# Mutating a nanobody against a sugar phosphatase

How does a binder grip a surface that is partly greasy and partly charged? This site on D,D-heptose 1,7-bisphosphate phosphatase from Bacillota mixes leucines with acidic and basic side chains and exposed backbone. Covering the leucines is favorable, but any polar group buried along the way needs a partner to replace the water it loses.

The target sequence: MKVAFLDRDGTINKDYPDEHWRWIRSPEILPGAIEGMQFLNQKGYEIIIVSNQYLIGEGIISLEQYESFTAQLLRLLQKNHVSLLDVFYCPHSRAANCNCCKPNPGLIQQALRKYPDIELSTSFLCGDSQADLGLAENMGLSFYGIRIGKHPIASLKDLALFL

The starting nanobody, 125 residues long: QVQLQESGGGLVQAGGSLRLSCAASGRSFSTYYMGWFRQAPGKEREFVATIGRNGDYSYYTDSVKGRFTISRDNAKNTVYLQMNSLKPDDTAVYYCAALRFFQNVRIWFKLVAYWGQGTQVTVSS

This is the structural model for those sequences.
Amino acid sequence: MKVAFLDRDGTINKDYPDEHWRWIRSPEILPGAIEGMQFLNQKGYEIIIVSNQYLIGEGIISLEQYESFTAQLLRLLQKNHVSLLDVFYCPHSRAANCNCCKPNPGLIQQALRKYPDIELSTSFLCGDSQADLGLAENMGLSFYGIRIGKHPIASLKDLALFL
Amino acid sequence: QVQLQESGGGLVQAGGSLRLSCAASGRSFSTYYMGWFRQAPGKEREFVATIGRNGDYSYYTDSVKGRFTISRDNAKNTVYLQMNSLKPDDTAVYYCAALRFFQNVRIWFKLVAYWGQGTQVTVSS
């Protein structure tokens, strides 16, 4: 199977400064994100979300806040006919030096263990940060960056220009 | 809108086999993950199996691995559950489900897009 590995914050939904996340209760979908994800499904990609959620381990947001935000995001995706294979996230503080905090390979390694039929050579990663670029490099994945990297795009919708 | 109708339930002796079918109405069947869930009397509805949109991969709860097989035919808008080596503990109402999310065990029952009406499976000892 071919997979689109997508970052969440700054790629699918609006991102915020770390301390502002205390007050954010629901996702604001970025322009072009739904259209891009629908396009990926129509092209035969399964979608996996991979995200750093270090604010959980750092005490800025609770696990319950993360789960509530995630449930709301998934309902918006469902309402808009987007299919999603799975979600992987790192909850550890940045100081924990875990293997799952991007650019470390742990989140994609978890996906490969769970879905051994994933073909990385036909898969890609899309994100808005150097952590996403570094993860793609560490795993040998093609990378499309939201205003970063060698293949910069403005939104997920722009993946239609390359795929 | 998708409407789902299960069939193929019934009474069977332990060690026997049944094949459940779920017919879907609607043009979007191939865009959904499909799954089977079951509910025994007095218990919560539980996950049994899911299948990918093209039928090329599947996931099972541990208690049915090696005994049950999920499959789908997108040309016929139908999903199947082949149940072999049936046990009394398999007795339940079996529900077909259309899903946008293949794996999310913490909230998946709240995110099922469409449910079937269910078919009774009874396994006698």

Nothing here was measured in an experiment; the structures and binding outcomes are all predictions. A script chose the mutations, and each round was compared with the baseline, the best design up to that point. Numbering runs sequentially along each chain, without an antibody scheme.

## Round 1: F101M

Predicted affinity for the target fell after F101M. In the binder's third binding loop, CDR3, Phe101 had rested against target Leu74, Leu77, Gln78 and Leu84. Methionine kept Leu84 but left the helix residues for Asp86 and Val87. A flexible chain probably covered this leucine patch less well than a broad ring, and Phe101 stayed.

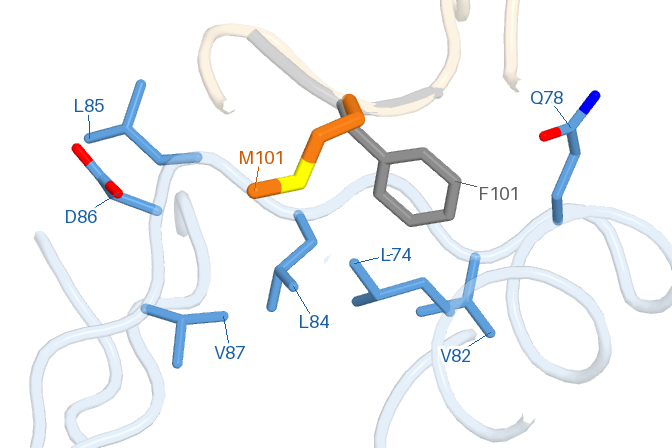
F101M near target Leu74, Gln78, Leu84, Asp86 and Val87, with the old side chain gray, the new one orange and target residues blue. Here and below, any dashes link polar atoms that lie close in one sampled model; a bond that most other predictions lack is treated as absent in the text.

## Round 2: Y32Q, R100I and F102L

In silico, this variant's affinity dropped far below the baseline, and it could not be placed reliably on the target. Binder Tyr32, in CDR1, had only grazed target His81. In CDR3, Arg100 had engaged target Gln78, His81 and Ser83, Phe102 had covered Leu85 and Tyr115, and both had made backbone hydrogen bonds with Leu84. Disturbing that stretch was a plausible cause, though no single mutation could be blamed. All three were dropped.

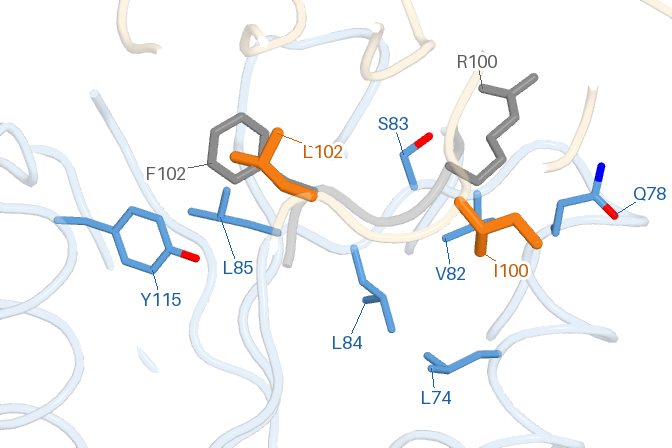
R100I and F102L near target Gln78, Ser83, Leu84, Leu85 and Tyr115.

## Round 3: F102L and I107V

Following these CDR3 mutations, the target was expected to be bound less well than by the baseline. Binder Leu102 still touched target Leu85, but lost Tyr115 and the backbone hydrogen bond to Leu84. Position 107 made no lasting contact with either side chain. That pointed to the missing ring, although an indirect effect of I107V remained possible. Neither was kept.

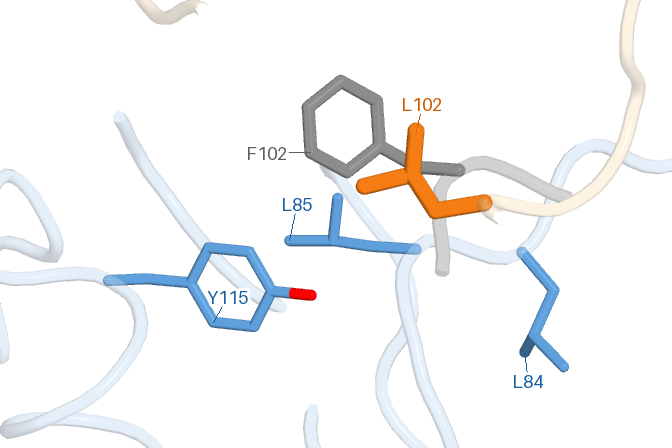
F102L beside target Leu84, Leu85 and Tyr115.

## Round 4: A113Y

The takeaway for A113Y was that predicted binding deteriorated. Binder Ala113, in CDR3, had just brushed target Gln78, and tyrosine leaned on it more fully. The added contact did not explain the decline, and alanine stayed.

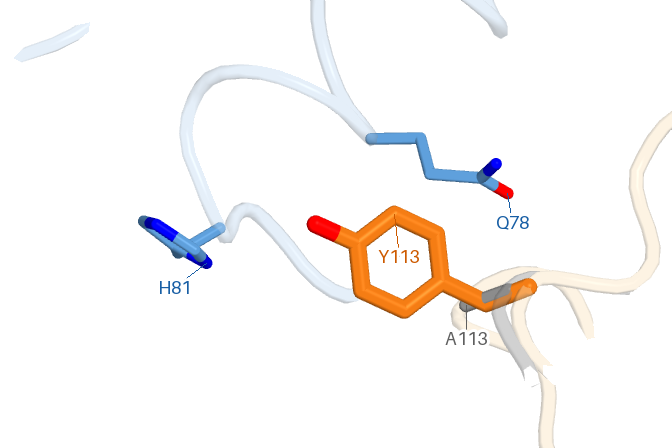
A113Y beside target Gln78 and His81.

## Round 5: R100G

Computed affinity was sharply reduced after R100G, and no dependable bound structure emerged. Binder Arg100 had lain along target Gln78, His81 and Ser83, hydrogen bonding to the latter two. Glycine removes the side chain and frees the backbone, so it may also have loosened the pairing with target Leu84. The baseline kept its arginine.

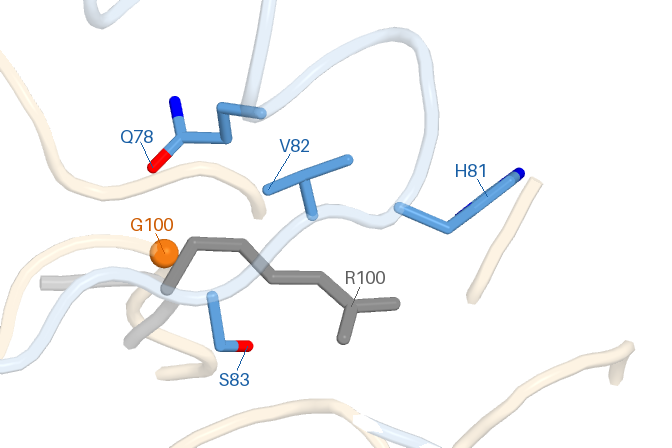
R100G near target Gln78, His81, Val82 and Ser83.

## Round 6: T31S

In silico, the T31S variant's affinity was about level with the baseline. This CDR1 residue hydrogen bonded to target Ser83 through its backbone, and serine did the same. Threonine's extra methyl group apparently mattered little here. With nothing gained, Thr31 stayed.

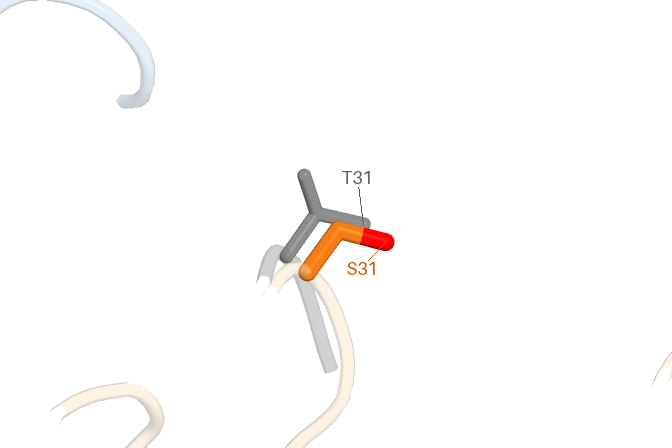
T31S, with no target residue close enough to be drawn.

## Round 7: Y57L and L111W

Following this pair, the target was predicted to be bound far more weakly, with no trustworthy arrangement of the complex. Binder Tyr57, in CDR2, had touched target Met1 and Leu85 and hydrogen bonded to Glu46, a bond that a leucine side chain cannot make. Binder Leu111, in CDR3, had sat against target Arg75, where tryptophan may have been too bulky. Either change could have been responsible, and both were discarded.

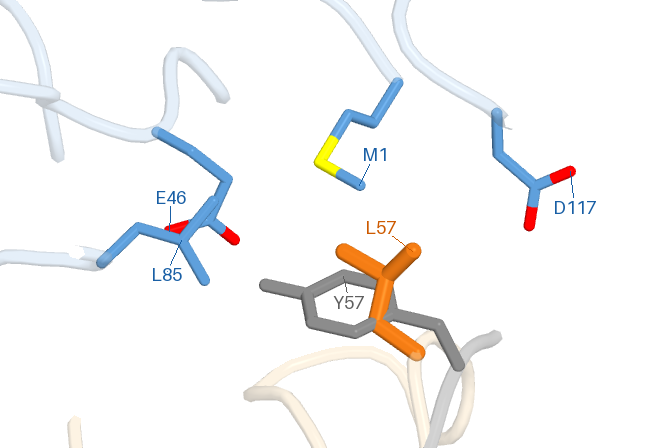
Y57L laid onto the earlier design's pose, near target Met1, Glu46, Leu85 and Asp117.

## Round 8: L111T

For L111T, the upshot was weaker modelled binding. Binder Thr111 lost leucine's contact with target Arg75 and only skimmed Gln78. Arginine has a hydrocarbon stem that a leucine can lie against, and the shorter, more polar threonine probably could not reach it. Leu111 stayed.

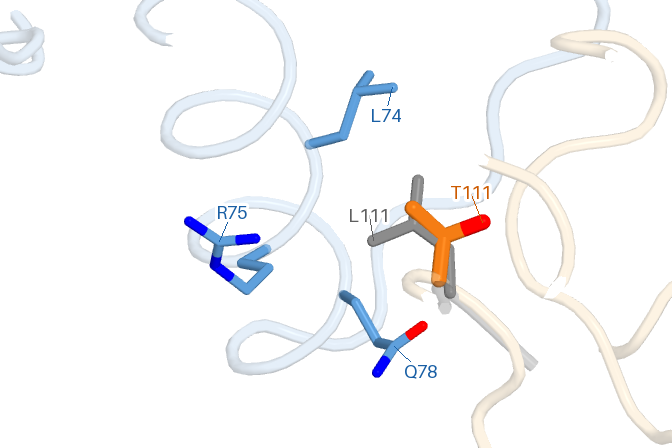
L111T beside target Leu74, Arg75 and Gln78.

## Round 9: N54S and W108Y

Predicted affinity improved after N54S and W108Y. In CDR3, Trp108 had found no stable partner, whereas Tyr108 settled against target Leu74. Position 54, in CDR2, had no persistent contact before or after, but its neighbor Arg53 gained one with target Ser83. The smaller ring may have fitted the helix better, though the mutations were not tested separately. Both entered the baseline.

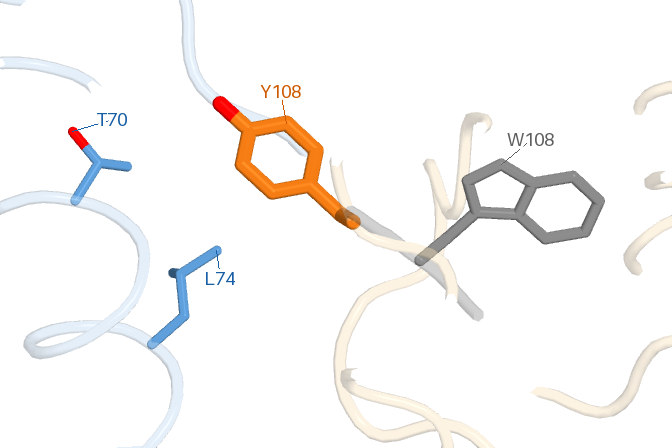
W108Y beside target Thr70 and Leu74.

## Round 10: G52Y

In silico, the G52Y variant's affinity rose above the baseline. Binder Gly52, in CDR2, had made no consistent contact. Tyrosine reached target Met1, Glu46 and Leu85 and hydrogen bonded to Glu46, apparently filling vacant space with a ring for the greasy residues and a hydroxyl for the acid.

The surroundings shifted too. Binder Arg53 now pressed against target Glu46, and binder Tyr57 against target Tyr115. In exchange, CDR1 lost contacts with target Ser83 and a hydrogen bond to the Leu85 backbone, while binder Asp56 came near the like charge of target Asp117. G52Y was carried forward.

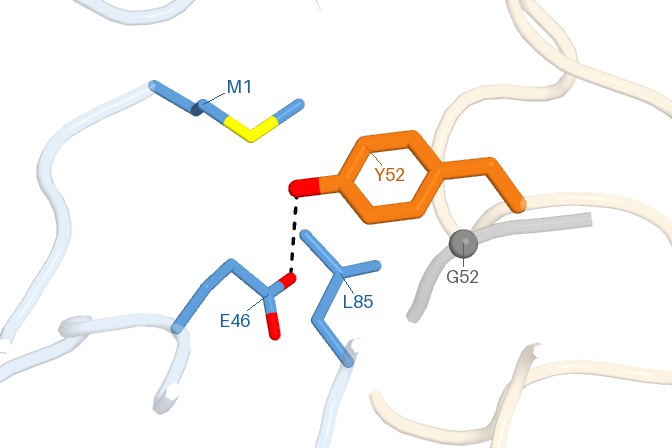
G52Y beside target Met1, Glu46 and Leu85.

## Round 11: T31S, L99M and I107L

Following these mutations, the target was expected to be bound much less well than by the baseline. Binder Ser31 and Arg100 gained hydrogen bonds to target Ser83, while Arg53 and Tyr57 lost their packing against target Glu46 and Tyr115, respectively. The two aspartates also moved apart. CDR3 positions 99 and 107 had no regular target contact before or after, so these mixed changes did not readily explain so large a drop. The set was rejected.

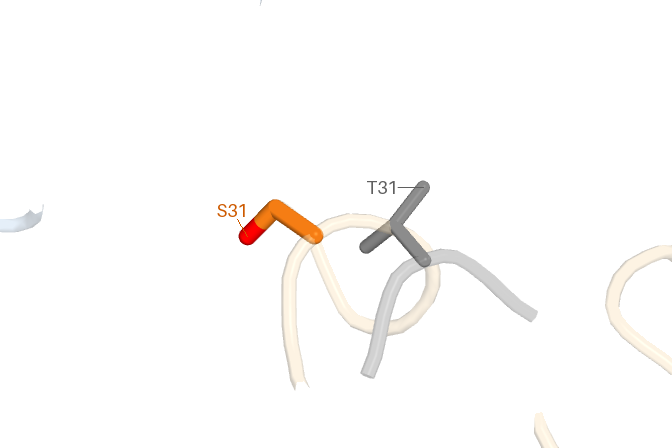
T31S, with no target residue near enough to appear.

## Round 12: Y57H, R100Y and Y108I

The takeaway for this trio was that predicted binding deteriorated severely, leaving the binder's position uncertain. By now, binder Tyr57 lay against target Met1, Tyr115, Pro116 and Asp117, hydrogen bonding to the last. Binder Arg100 lined the target loop from His81 to Leu84, and binder Tyr108 touched target Ala71 and Leu74 and bonded to the Glu67 backbone. Each mutation put hydrogen bonds at risk, so the loss could not be pinned on one. None was kept.

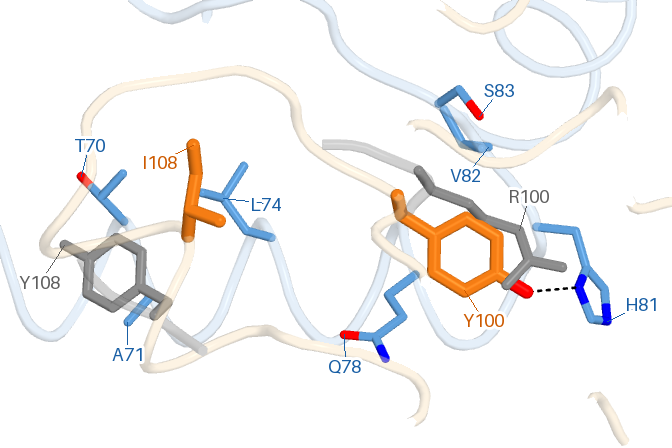
R100Y and Y108I near target Ala71, Leu74, Gln78, His81 and Ser83.

## Round 13: D56G, V105A and K110D

Computed affinity increased after these three mutations. In CDR2, Gly56 removed the negative charge near target Asp117. In CDR3, Lys110 had scarcely reached target Gln78, whereas Asp110 formed a salt bridge with target Arg75. Position 105 still had no firm contact, and binder Tyr108 lost its hold on target Leu74. Better charge matching was the likely reason for the gain, although no mutation was isolated. All three joined the baseline.

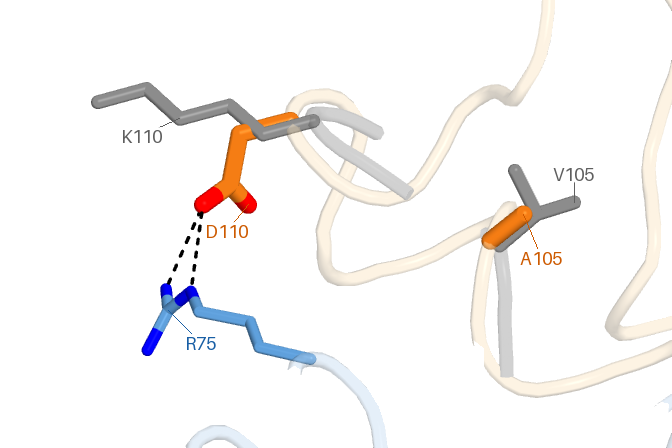
K110D and V105A, shown with target Arg75.

## Round 14: R53L, Y108K and L111V

In silico, this variant's affinity declined steeply, and its binding geometry was unresolved. Leucine could not replace the salt bridge from binder Arg53 to target Glu46. Lys108 put a charge where a ring had met target Ala71, and Val111 shortened a side chain that had covered target Leu74 and Arg75. Any of these might have hurt, and the baseline stood.

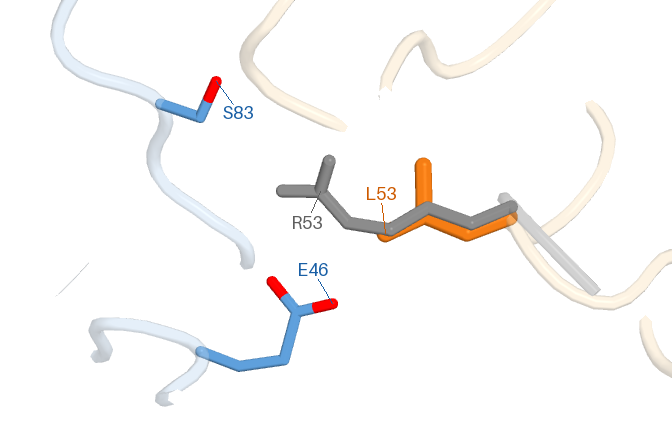
R53L laid onto the earlier design's pose, near target Glu46 and Ser83.

## Round 15: R100G

Following R100G on the updated baseline, the target was again predicted to be bound far worse, with no convincing complex. Binder Arg100 had been hydrogen bonding to target Gln78 and His81 while lying along His81, Val82 and Ser83. The gains made elsewhere since round 5 evidently could not cover for it, and arginine was retained.

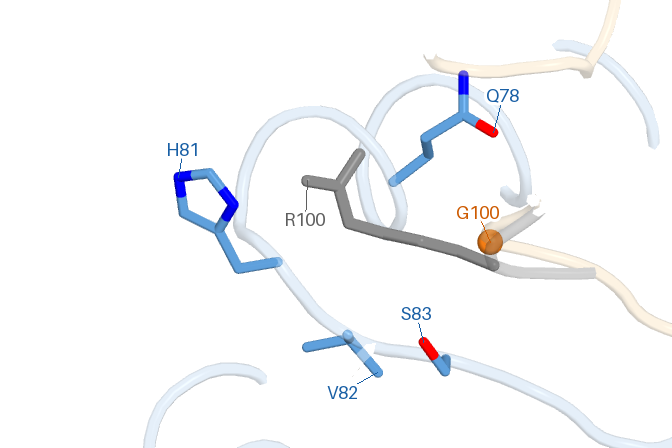
R100G beside target Gln78, His81, Val82 and Ser83.

## Round 16: Y33N, Y52S and R100G

For this combination, the upshot was much weaker modelled binding and no reliable placement. Binder Tyr33, in CDR1, and Tyr52 had both hydrogen bonded to target Glu46 and covered Leu85, which the shorter replacements would probably struggle to do. However, R100G alone had already caused a large loss, so this round said little about the tyrosines. The mutations were discarded.

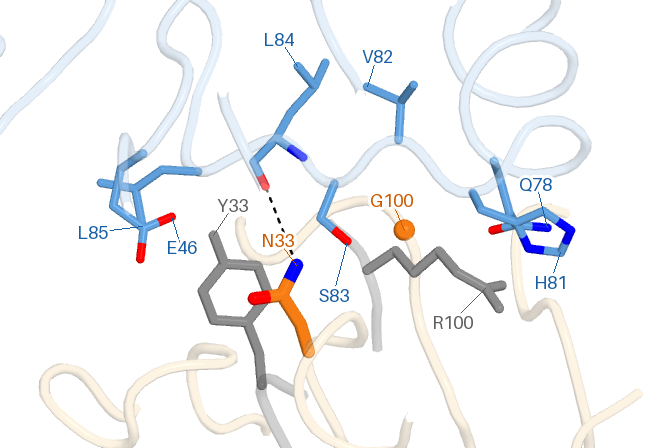
R100G and Y33N near target Glu46, Gln78, His81, Ser83, Leu84 and Leu85.

## The final design

The best design came from round 13 and carried G52Y, N54S, D56G, V105A, W108Y and K110D. It was predicted to bind far better than the starting nanobody, with a confidently modelled interface.

Its sequence: QVQLQESGGGLVQAGGSLRLSCAASGRSFSTYYMGWFRQAPGKEREFVATIYRSGGYSYYTDSVKGRFTISRDNAKNTVYLQMNSLKPDDTAVYYCAALRFFQNARIYFDLVAYWGQGTQVTVSS

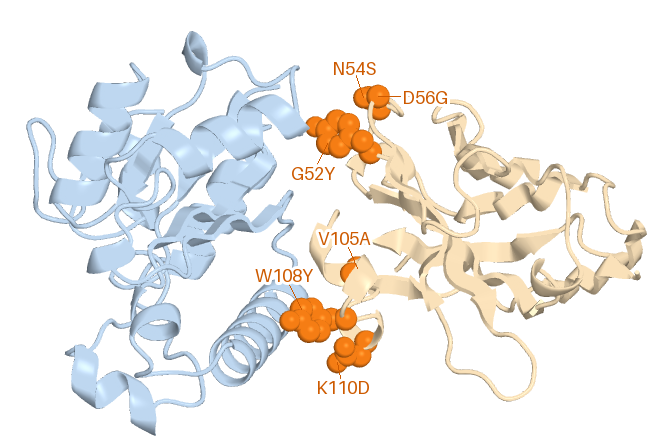
The whole final complex, with the target pale blue, the binder pale orange and side chains that differ from the start as orange spheres.

## What this target wants from a binder

The predictions favored a CDR3 that paired its backbone with target Leu84 through positions 100 and 102. Arg100 had the strongest support, offering a long side chain that hydrogen bonded to target Gln78 and His81. Phenylalanine was preferred at 101 for the leucine patch, and probably at 102 for target Leu85 and Tyr115. Leucine suited 111, against target Leu74 and Arg75.

Around target Glu46, the favored design placed Tyr33, Tyr52 and Arg53, combining rings, hydrogen bond donors and a positive charge; only Tyr52 was tested alone. Mutations made in groups also suggested tyrosines at 57 and 108, an acid at 110 facing target Arg75, and no acid at 56 near target Asp117.

The predictions argued against stripping the side chain from 100, trading the CDR3 phenylalanines for nonaromatic residues, or putting a small polar residue at 111. Added bulk depended on location: tyrosine helped at 52 but hurt at 113, even though it gained contact in both places.